Designing a minibinder against a DUF5519 family protein

How does one small protein complement a surface that mixes polar histidines, oily aromatic rings and charges of both signs? That is the problem posed by this site on a DUF5519 family protein from Alphaproteobacteria, where histidine-bearing strands are bordered by chemically varied loops.

Target sequence: MMTDQARSTLPREAKGPFAPPPILGGPAQVVADAIAAWPEVKATTHWHLNDQTRVDGIDFYVGPDELGHIHLDGTIHLATTLELGAEMAAEGLGKPFPWARGWTMASVNRLGPDVAVSLFRRNYDRLRPAAH

Starting binder sequence: MLSEEDYDELKKILEKMKEETGDLPPDALPNPDLMEEVYDFVKKVKKENPDGKEELIKAFEKIVGVFGLFGKQKGEFYKKLFEEIWDFIEDEQ

This is the structural model for those sequences.
């Protein structure tokens, strides 16, 4: 038996169709616009998993890898590593999502747009180390 | 005191958990995407009724019992999971 009991994320096609992302408005829109401008980033609709006709936010991908997503309410889920997530938590900027190993939770509304963008940027830089 | 809409959504989530974990050990977590959906649902319910933990768990037990969704071990594991998620969520200020 493999020792890694962590469940993999679903492939994108199981999470709903690619679609233009919704307009979030407010500070979350500032964050989304900034992230969408980064090289190789694709922004697409984040759907409710239990009803893939209901929009729930914006997913961001760096090539094949999920960077994270912003929900309509400004909640952020970042697909970090355990180490990066722990660093963000120690700084008081996010907290680990206990039920999905390596994921970090944060909030645009608590952090403000500049700090939220910086969290996404740190994870983006991790996914794109060749872009130093 | 779950709304009809929230009750129906809970049922759909639990059915998806059954379908997704049916071949896994009773204490296996659903995949990360479904876990996020569970988390987001509980967060919404808690925002609507911050003191409604017992009502959520009663609805869980009713759905699981009426529709026979889980065996005893998996049912207790997921009930505890919903309780833990409820307790994890901070109240909005």
């Amino acid at each position: 038996m493999m020792t890694d009991q962590a469940r993999s994320t679903l492939p994108r096609e199981a999470k709903g169709p690619f679609a233009p992302p919704p307009i979030l408005g407010g500070p979350a829109q500032v964050v989304a616009d900034a992230i969408a401008a980064w090289p190789e980033v694709k922004a697409t609709t984040h759907w409710h998993l239990n009803d893939q006709t209901r929009v729930d936010g914006i997913d961001f991908y760096v090539g094949p890898d999920e960077l994270g997503h912003i929900h309509l309410d400004g909640t952020i889920h970042l697909a970090t590593t355990l180490e990066l997530g722990a660093e963000m938590a120690a700084e008081g900027l996010g907290k680990p999502f206990p039920w999905a190993r390596g994921w970090t939770m944060a909030s645009v509304n608590r952090l403000g747009p500049d700090v939220a963008v910086s969290l996404f940027r740190r994870n983006y830089d991790r996914l794109r180390p060749a872009a130093h | 005191m779950l709304s009809e809409e929230d009750y129906d959504e809970l049922k759909k989530i639990l059915e998806k958990m059954k379908e997704e974990t049916g071949d896994l050990p009773p204490d296996a977590l659903p995949n990360p995407d479904l876990m996020e959906e569970v988390y987001d649902f509980v967060k919404k319910v808690k925002k609507e009724n911050p003191d409604g933990k017992e009502e959520l768990i009663k609805a869980f037990e009713k759905i699981v019992g009426v529709f026979g969704l889980f065996g005893k071990q998996k049912g207790e594991f997921y009930k505890k999971l919903f309780e833990e998620i409820w307790d994890f969520i901070e109240d909005e200020q």

All structures and binding changes here are computed predictions, unconfirmed by measurement. Each round mutates the incumbent, the best design so far. Mutations always belong to the binder, and target residues are marked as such.

Q: Round 1. I85Y, in helix 4, would impair recognition of the target. True?

A: True, recognition is predicted to suffer. I85 rests against target W99. Tyrosine keeps that contact, reaches target F97 and P98, and hydrogen bonds to the P98 backbone. Elsewhere, however, binder E9 loses its salt bridge to target R54. Added local contacts need not improve the whole interface, and the starting design stays.

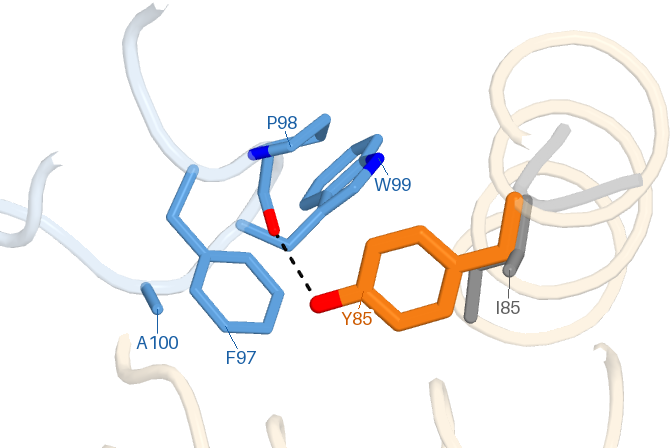
I85Y near target F97, P98, W99 and A100, with the old side chain gray, the new one orange and target residues blue. The close-ups each come from a single predicted structure, whose polar contacts are dashed; the text follows the consensus of the predictions, so the two can differ.

Q: Round 2. If we swap in N31W, in the loop before helix 2, does the binder hold on any differently?

A: Yes, its predicted hold loosens. N31 lies against target R7 and L10, whereas tryptophan meets target S8 and L10. The distant links from binder E9 to target R54 and from binder K43 to target T75 disappear, suggesting that the bulky ring shifts how the binder sits.

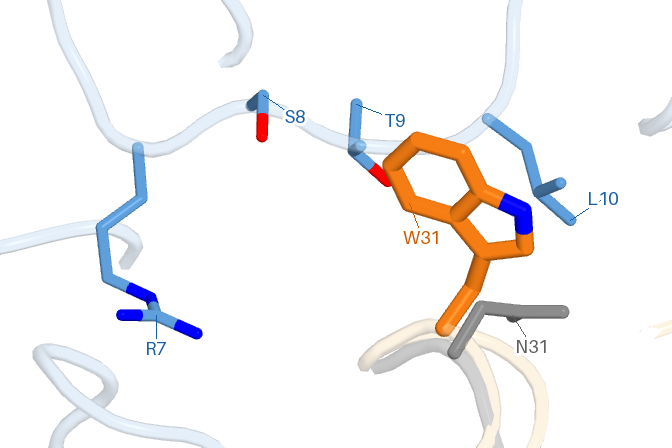
N31W beside target R7, S8, T9 and L10.

Q: Round 3. Could you advise whether I85M weakens or strengthens the grip?

A: It strengthens the predicted grip, and M85 joins the incumbent. Both side chains touch only target W99, so the contacts do not explain the gain. Flexible, unbranched methionine may settle against that ring more comfortably than isoleucine or tyrosine.

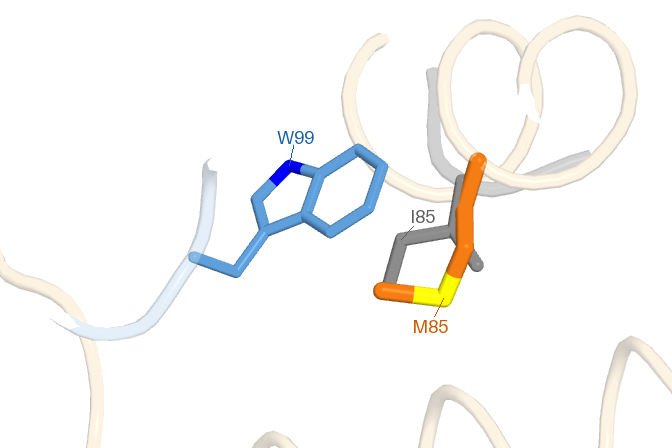
I85M beside target W99.

Q: Round 4. What do P32Y and M35T, in helix 2, together with M85W, do to binding?

A: They greatly impair predicted binding. In the incumbent, P32 nestles against target T9 and A100, while M35 and M85 meet target W99. The variant cannot be placed reliably, so its contacts are unknown. Crowding by the larger rings, or poorer cover of target W99 by threonine, could be responsible.

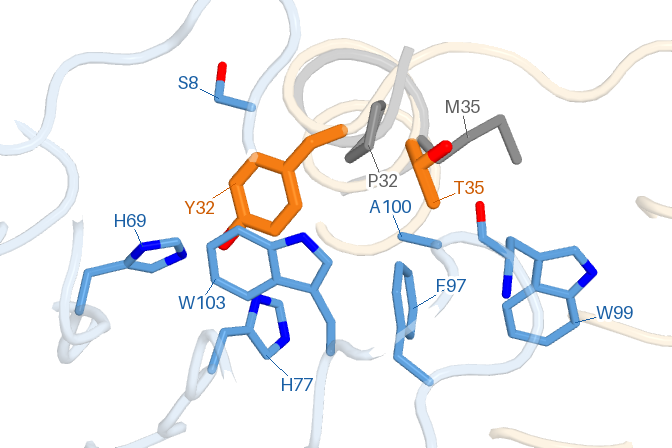
P32Y and M35T, overlaid on the earlier design's pose, near target S8, W99, A100 and W103.

Q: Round 5. L29M, P32I and K43N together would impair recognition. True?

A: True, and the predicted loss is large. Loop residue 29 still touches target W99, while I32 trades target T9 for S8 and W103. In helix 2, shorter, neutral N43 gives up lysine's salt bridge to target D73 and hydrogen bond to target T75. Binder E36 also loses its bond to target H71. These polar losses plausibly matter, though no mutation is isolated.

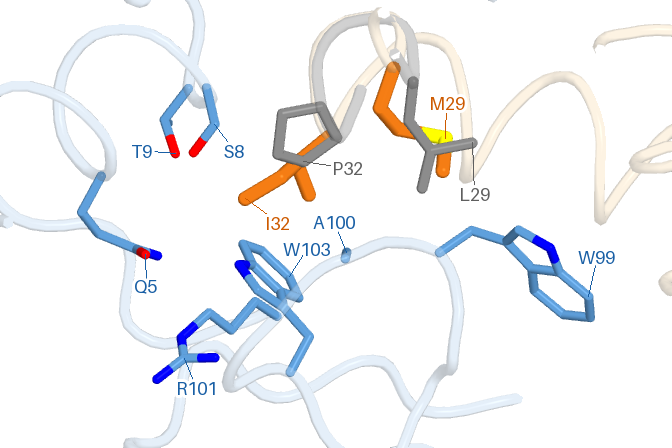
P32I and L29M near target S8, T9, W99, A100 and W103.

Q: Round 6. With D33Y in helix 2, does the binder hold on any differently?

A: Yes, it is expected to hold less well. D33 hydrogen bonds to target S8 and pairs with positive target K15, despite sitting near negative target E66. Tyrosine touches more of the surface and even bonds to that glutamate, but sacrifices the salt bridge and the original hydrogen bond, which seem to be worth more.

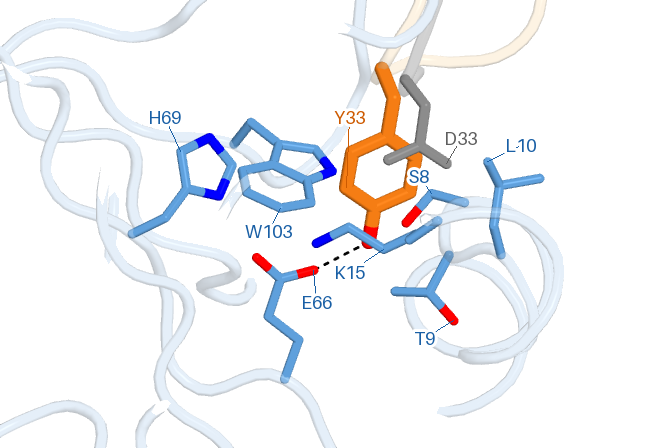
D33Y among target S8, L10, K15, E66, H69 and W103.

Q: Round 7. Do D33M, E37M and L81M together weaken or strengthen the grip?

A: They sharply weaken the modelled grip. M33 loses the polar links to target S8 and K15. Further along helix 2, M37 loses glutamate's contact with target H48 and its hydrogen bond to the target L49 backbone. Position 81, in helix 4, still meets target W99. Removing both carboxylates is a likely cause, but the blame cannot be divided.

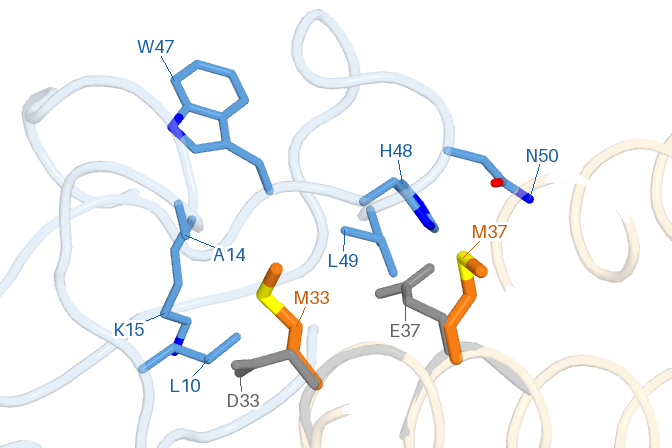
D33M and E37M near target L10, K15, H48, L49 and N50.

Q: Round 8. Can you explain what E36D and D40H, both in helix 2, do to binding?

A: They enhance predicted binding, and both enter the incumbent. The shorter D36 keeps glutamate's hydrogen bonds to target H46, H69, H71 and H77, with less packing. D40 sits near target D56, a like charge, whereas H40 bonds to target H71 and H77 and leans on target H71 and T75. Exchanging repulsion for hydrogen bonds is an attractive explanation, although the gain belongs to the pair.

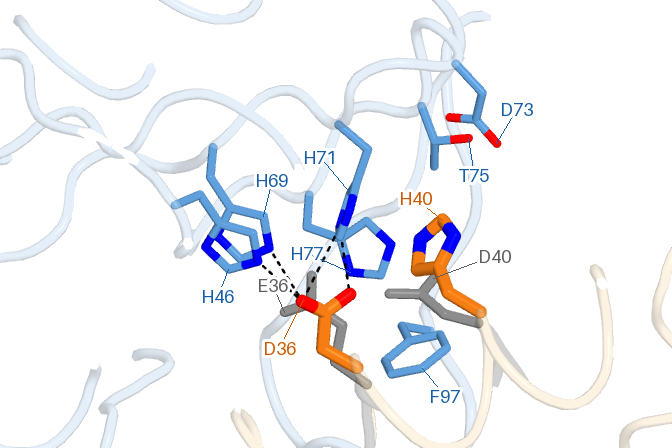
E36D and D40H facing target H46, H69, H71, T75 and H77.

Q: Round 9. N31Y with D33R would impair recognition. True?

A: True, computed recognition declines. Y31 adds target R7 to the existing contact with target L10. R33 finds a hydrogen bond to the target W47 backbone but abandons target S8 and K15. Reversing the charge beside that lysine probably hurts, and a large ring at 31 may contribute, as round 2 suggests.

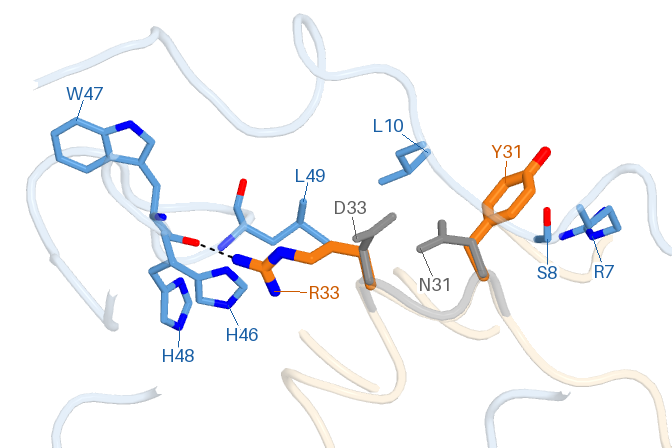
D33R and N31Y near target R7, L10, H46, W47 and L49.

Q: Round 10. If we swap in M85R and F88D, both in helix 4, does the hold change?

A: Yes, the predicted hold is far weaker. M85 touches target W99, and F88 spreads across target K95, P98, W99 and M105. No dependable arrangement emerges for the variant. Presumably this largely nonpolar patch cannot repay the cost of stripping water from charged side chains.

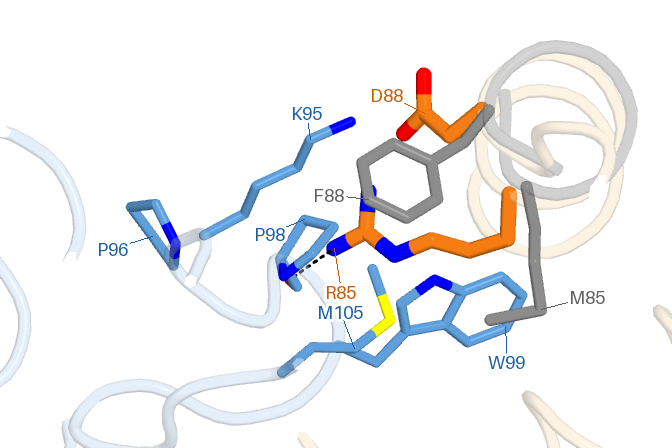
F88D and M85R with target K95, P98, W99 and M105.

Q: Round 11. Could you tell me whether L34F, Y39S and E90N weaken or strengthen the grip?

A: They weaken the predicted grip greatly. In helix 2, F34 meets target L49 just as leucine does, but small S39 keeps only target F97, losing tyrosine's reach to target M105. In the terminal loop, N90 drops the salt bridge to target K95. Binder H40 also loses its bond to target H77. The missing ring at 39 is a reasonable suspect, though it is not tested alone.

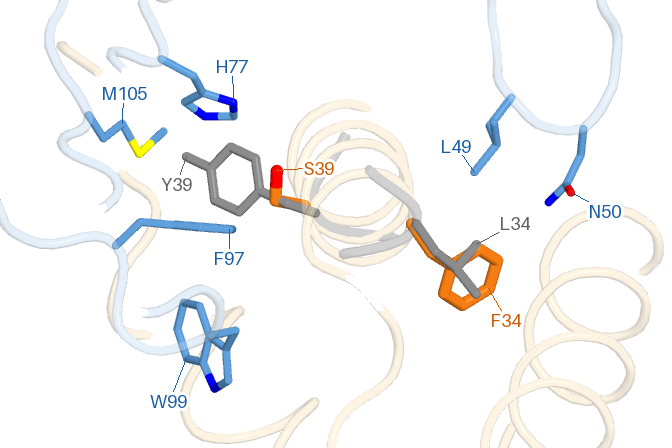
Y39S and L34F near target L49, H77, F97 and M105.

Q: Round 12. What do I13M, in helix 1, and D33N do to binding?

A: They severely impair modelled binding. Either residue at 13 only grazes target N50. N33 resembles aspartate in shape and still lies against target L10 and K15, but the salt bridge becomes a hydrogen bond and the link to target S8 vanishes. Together with the earlier substitutions, this suggests that charge matters at 33.

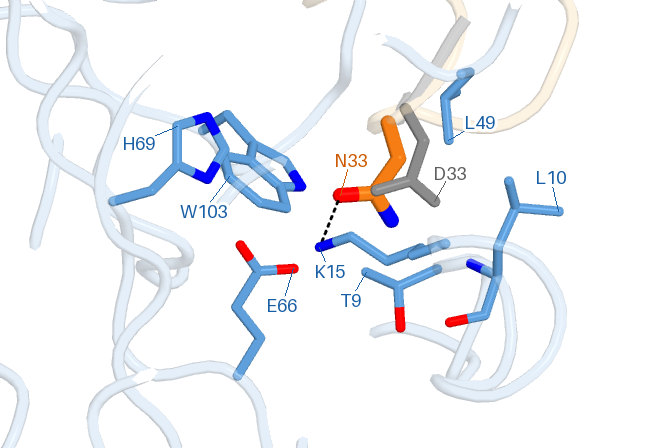
D33N near target T9, L10, K15 and E66.

Q: Round 13. I13D, D36E and F67Y together would impair recognition. True?

A: Not true; predicted recognition stays about level, and the incumbent remains. D13 gains a hydrogen bond to target N50. E36 packs against the histidines but loses aspartate's bonds to target H46 and H77. Position 67, in helix 3, makes no lasting target contact either way. A gain and a loss may cancel, or each may be negligible.

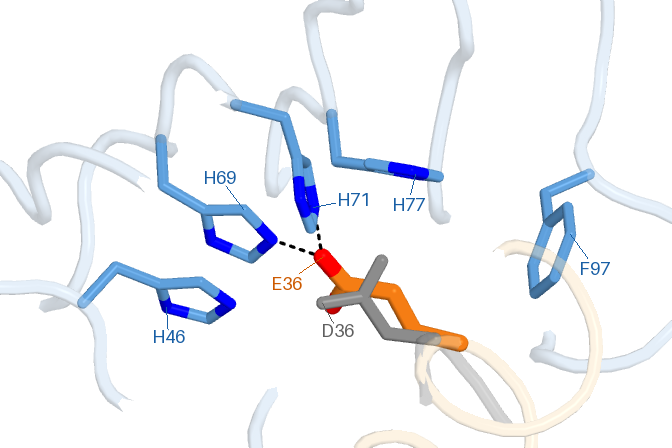
D36E facing target H46, H69, H71, H77 and F97.

Q: Round 14. With I13D, N31S and E37V, does the binder hold on any differently?

A: Yes, it is predicted to hold better, and all three are carried forward. D13 again hydrogen bonds to target N50, and neighboring binder K12 now bonds to that residue's backbone. Small S31 leaves target L10 and just brushes target T9. V37 loses the bond to the target L49 backbone yet still fits against target H48 and L49, so a compact nonpolar group apparently suffices there. No single mutation can claim the credit.

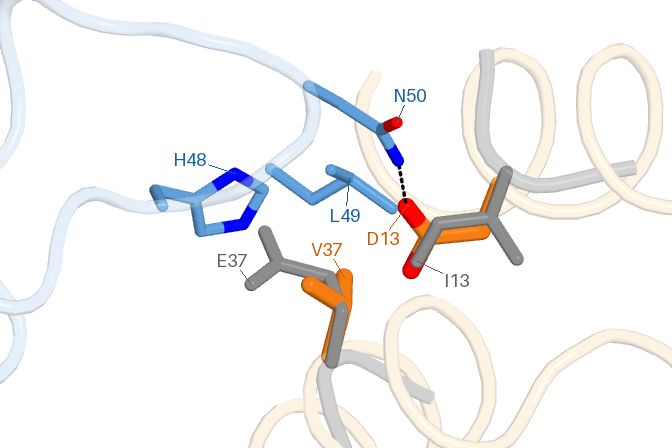
E37V and I13D beside target H48, L49 and N50.

Q: Round 15. Does M35W weaken or strengthen the grip?

A: It weakens the computed grip substantially. Both side chains contact target W99, but with tryptophan present, binder L29 no longer does. The rigid ring may disturb the cluster around target W99, where methionine can bend to fit.

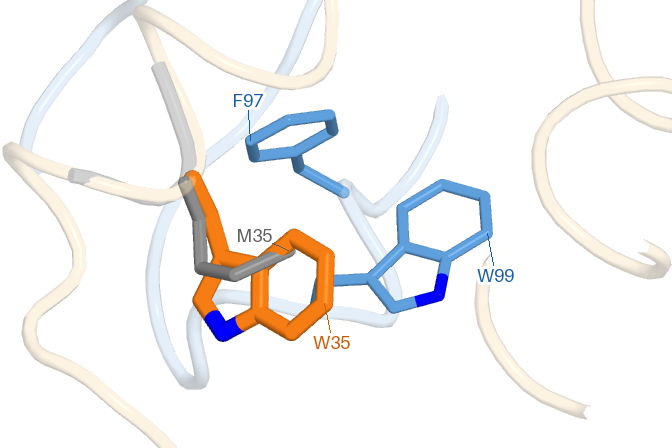
M35W beside target F97 and W99.

Q: Round 16. Can you explain what E90D does to binding?

A: It leaves predicted binding essentially unchanged, so E90 stays. The shorter aspartate loses the salt bridge to target K95, while binder D33 rearranges its contacts around target S8, T9 and K15. An ion pair from the terminal loop may simply be worth little.

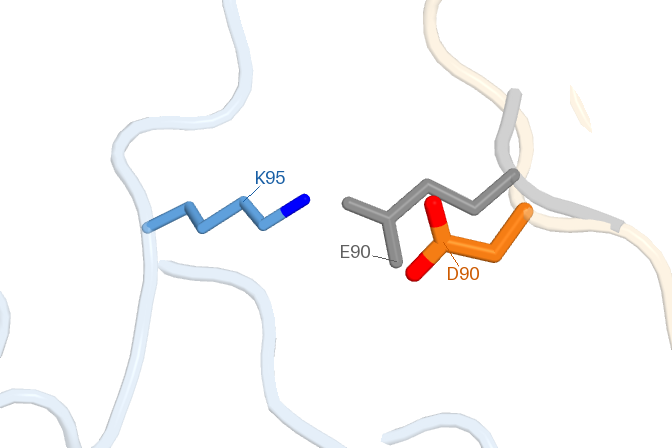
E90D beside target K95.

Q: Round 17. E20D, in helix 1, with E90W would impair recognition. True?

A: Not true; recognition is expected to stay steady, and neither is kept. D20 loses a glancing contact with target L49. W90 replaces the salt bridge with packing against target K95, A106 and R110. Position 90 appears tolerant, which makes E90N a less likely culprit in round 11.

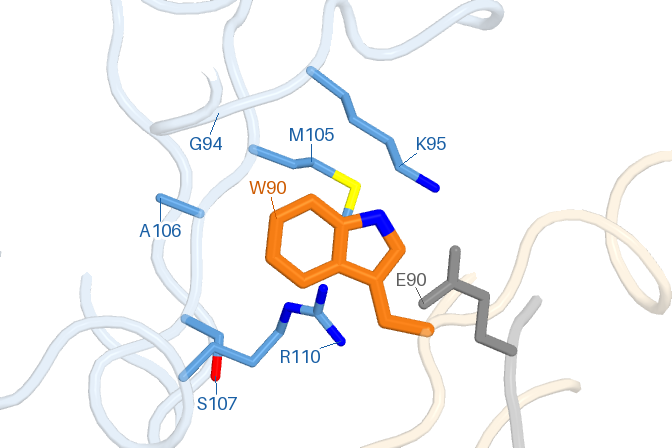
E90W near target K95, M105, A106 and R110.

Q: Round 18. If we swap in D13S and M35W, does the hold change?

A: Yes, the predicted hold falls steeply. S13 preserves the hydrogen bond to target N50, though binder K12 loses its bond to that residue's backbone. W35 touches target F97 as well as W99, but binder L29 again parts from target W99. Since M35W alone produces a large loss, it probably accounts for much of this one.

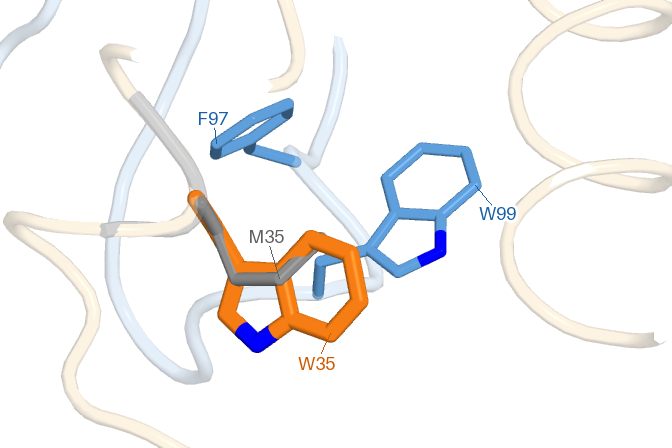
M35W with target F97 and W99.

The best design overall comes from round 14. It carries I13D, N31S, E36D, E37V, D40H and I85M, has a confidently modelled interface, and is predicted to bind far better than the start.

Final sequence: MLSEEDYDELKKDLEKMKEETGDLPPDALPSPDLMDVVYHFVKKVKKENPDGKEELIKAFEKIVGVFGLFGKQKGEFYKKLFEEMWDFIEDEQ

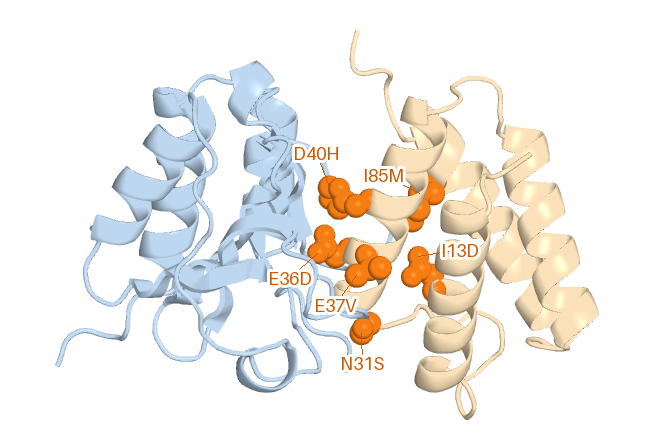
The whole final complex, with the target pale blue, the binder pale orange and side chains that differ from the start as orange spheres.

The predictions favor a helix 2 that supplies well-matched polar groups: a carboxylate at 33 for target K15 and S8, D36 with H40 for the target histidines, and lysine at 43 for target D73 and T75. Alongside these, they favor the combination of D13 near target N50, a small residue at 31 and compact V37 against target H48 and L49.

Around target W99 and its neighbors, they favor a close nonpolar fit from binder L29, L81, F88 and flexible methionines at 35 and 85, flanked by P32 and Y39, although only the methionine positions are tested singly. They disfavor large rings at 31, 35 and 85, loss of the negative charge at 33, and charged residues placed together at 85 and 88. Position 90 appears free to vary.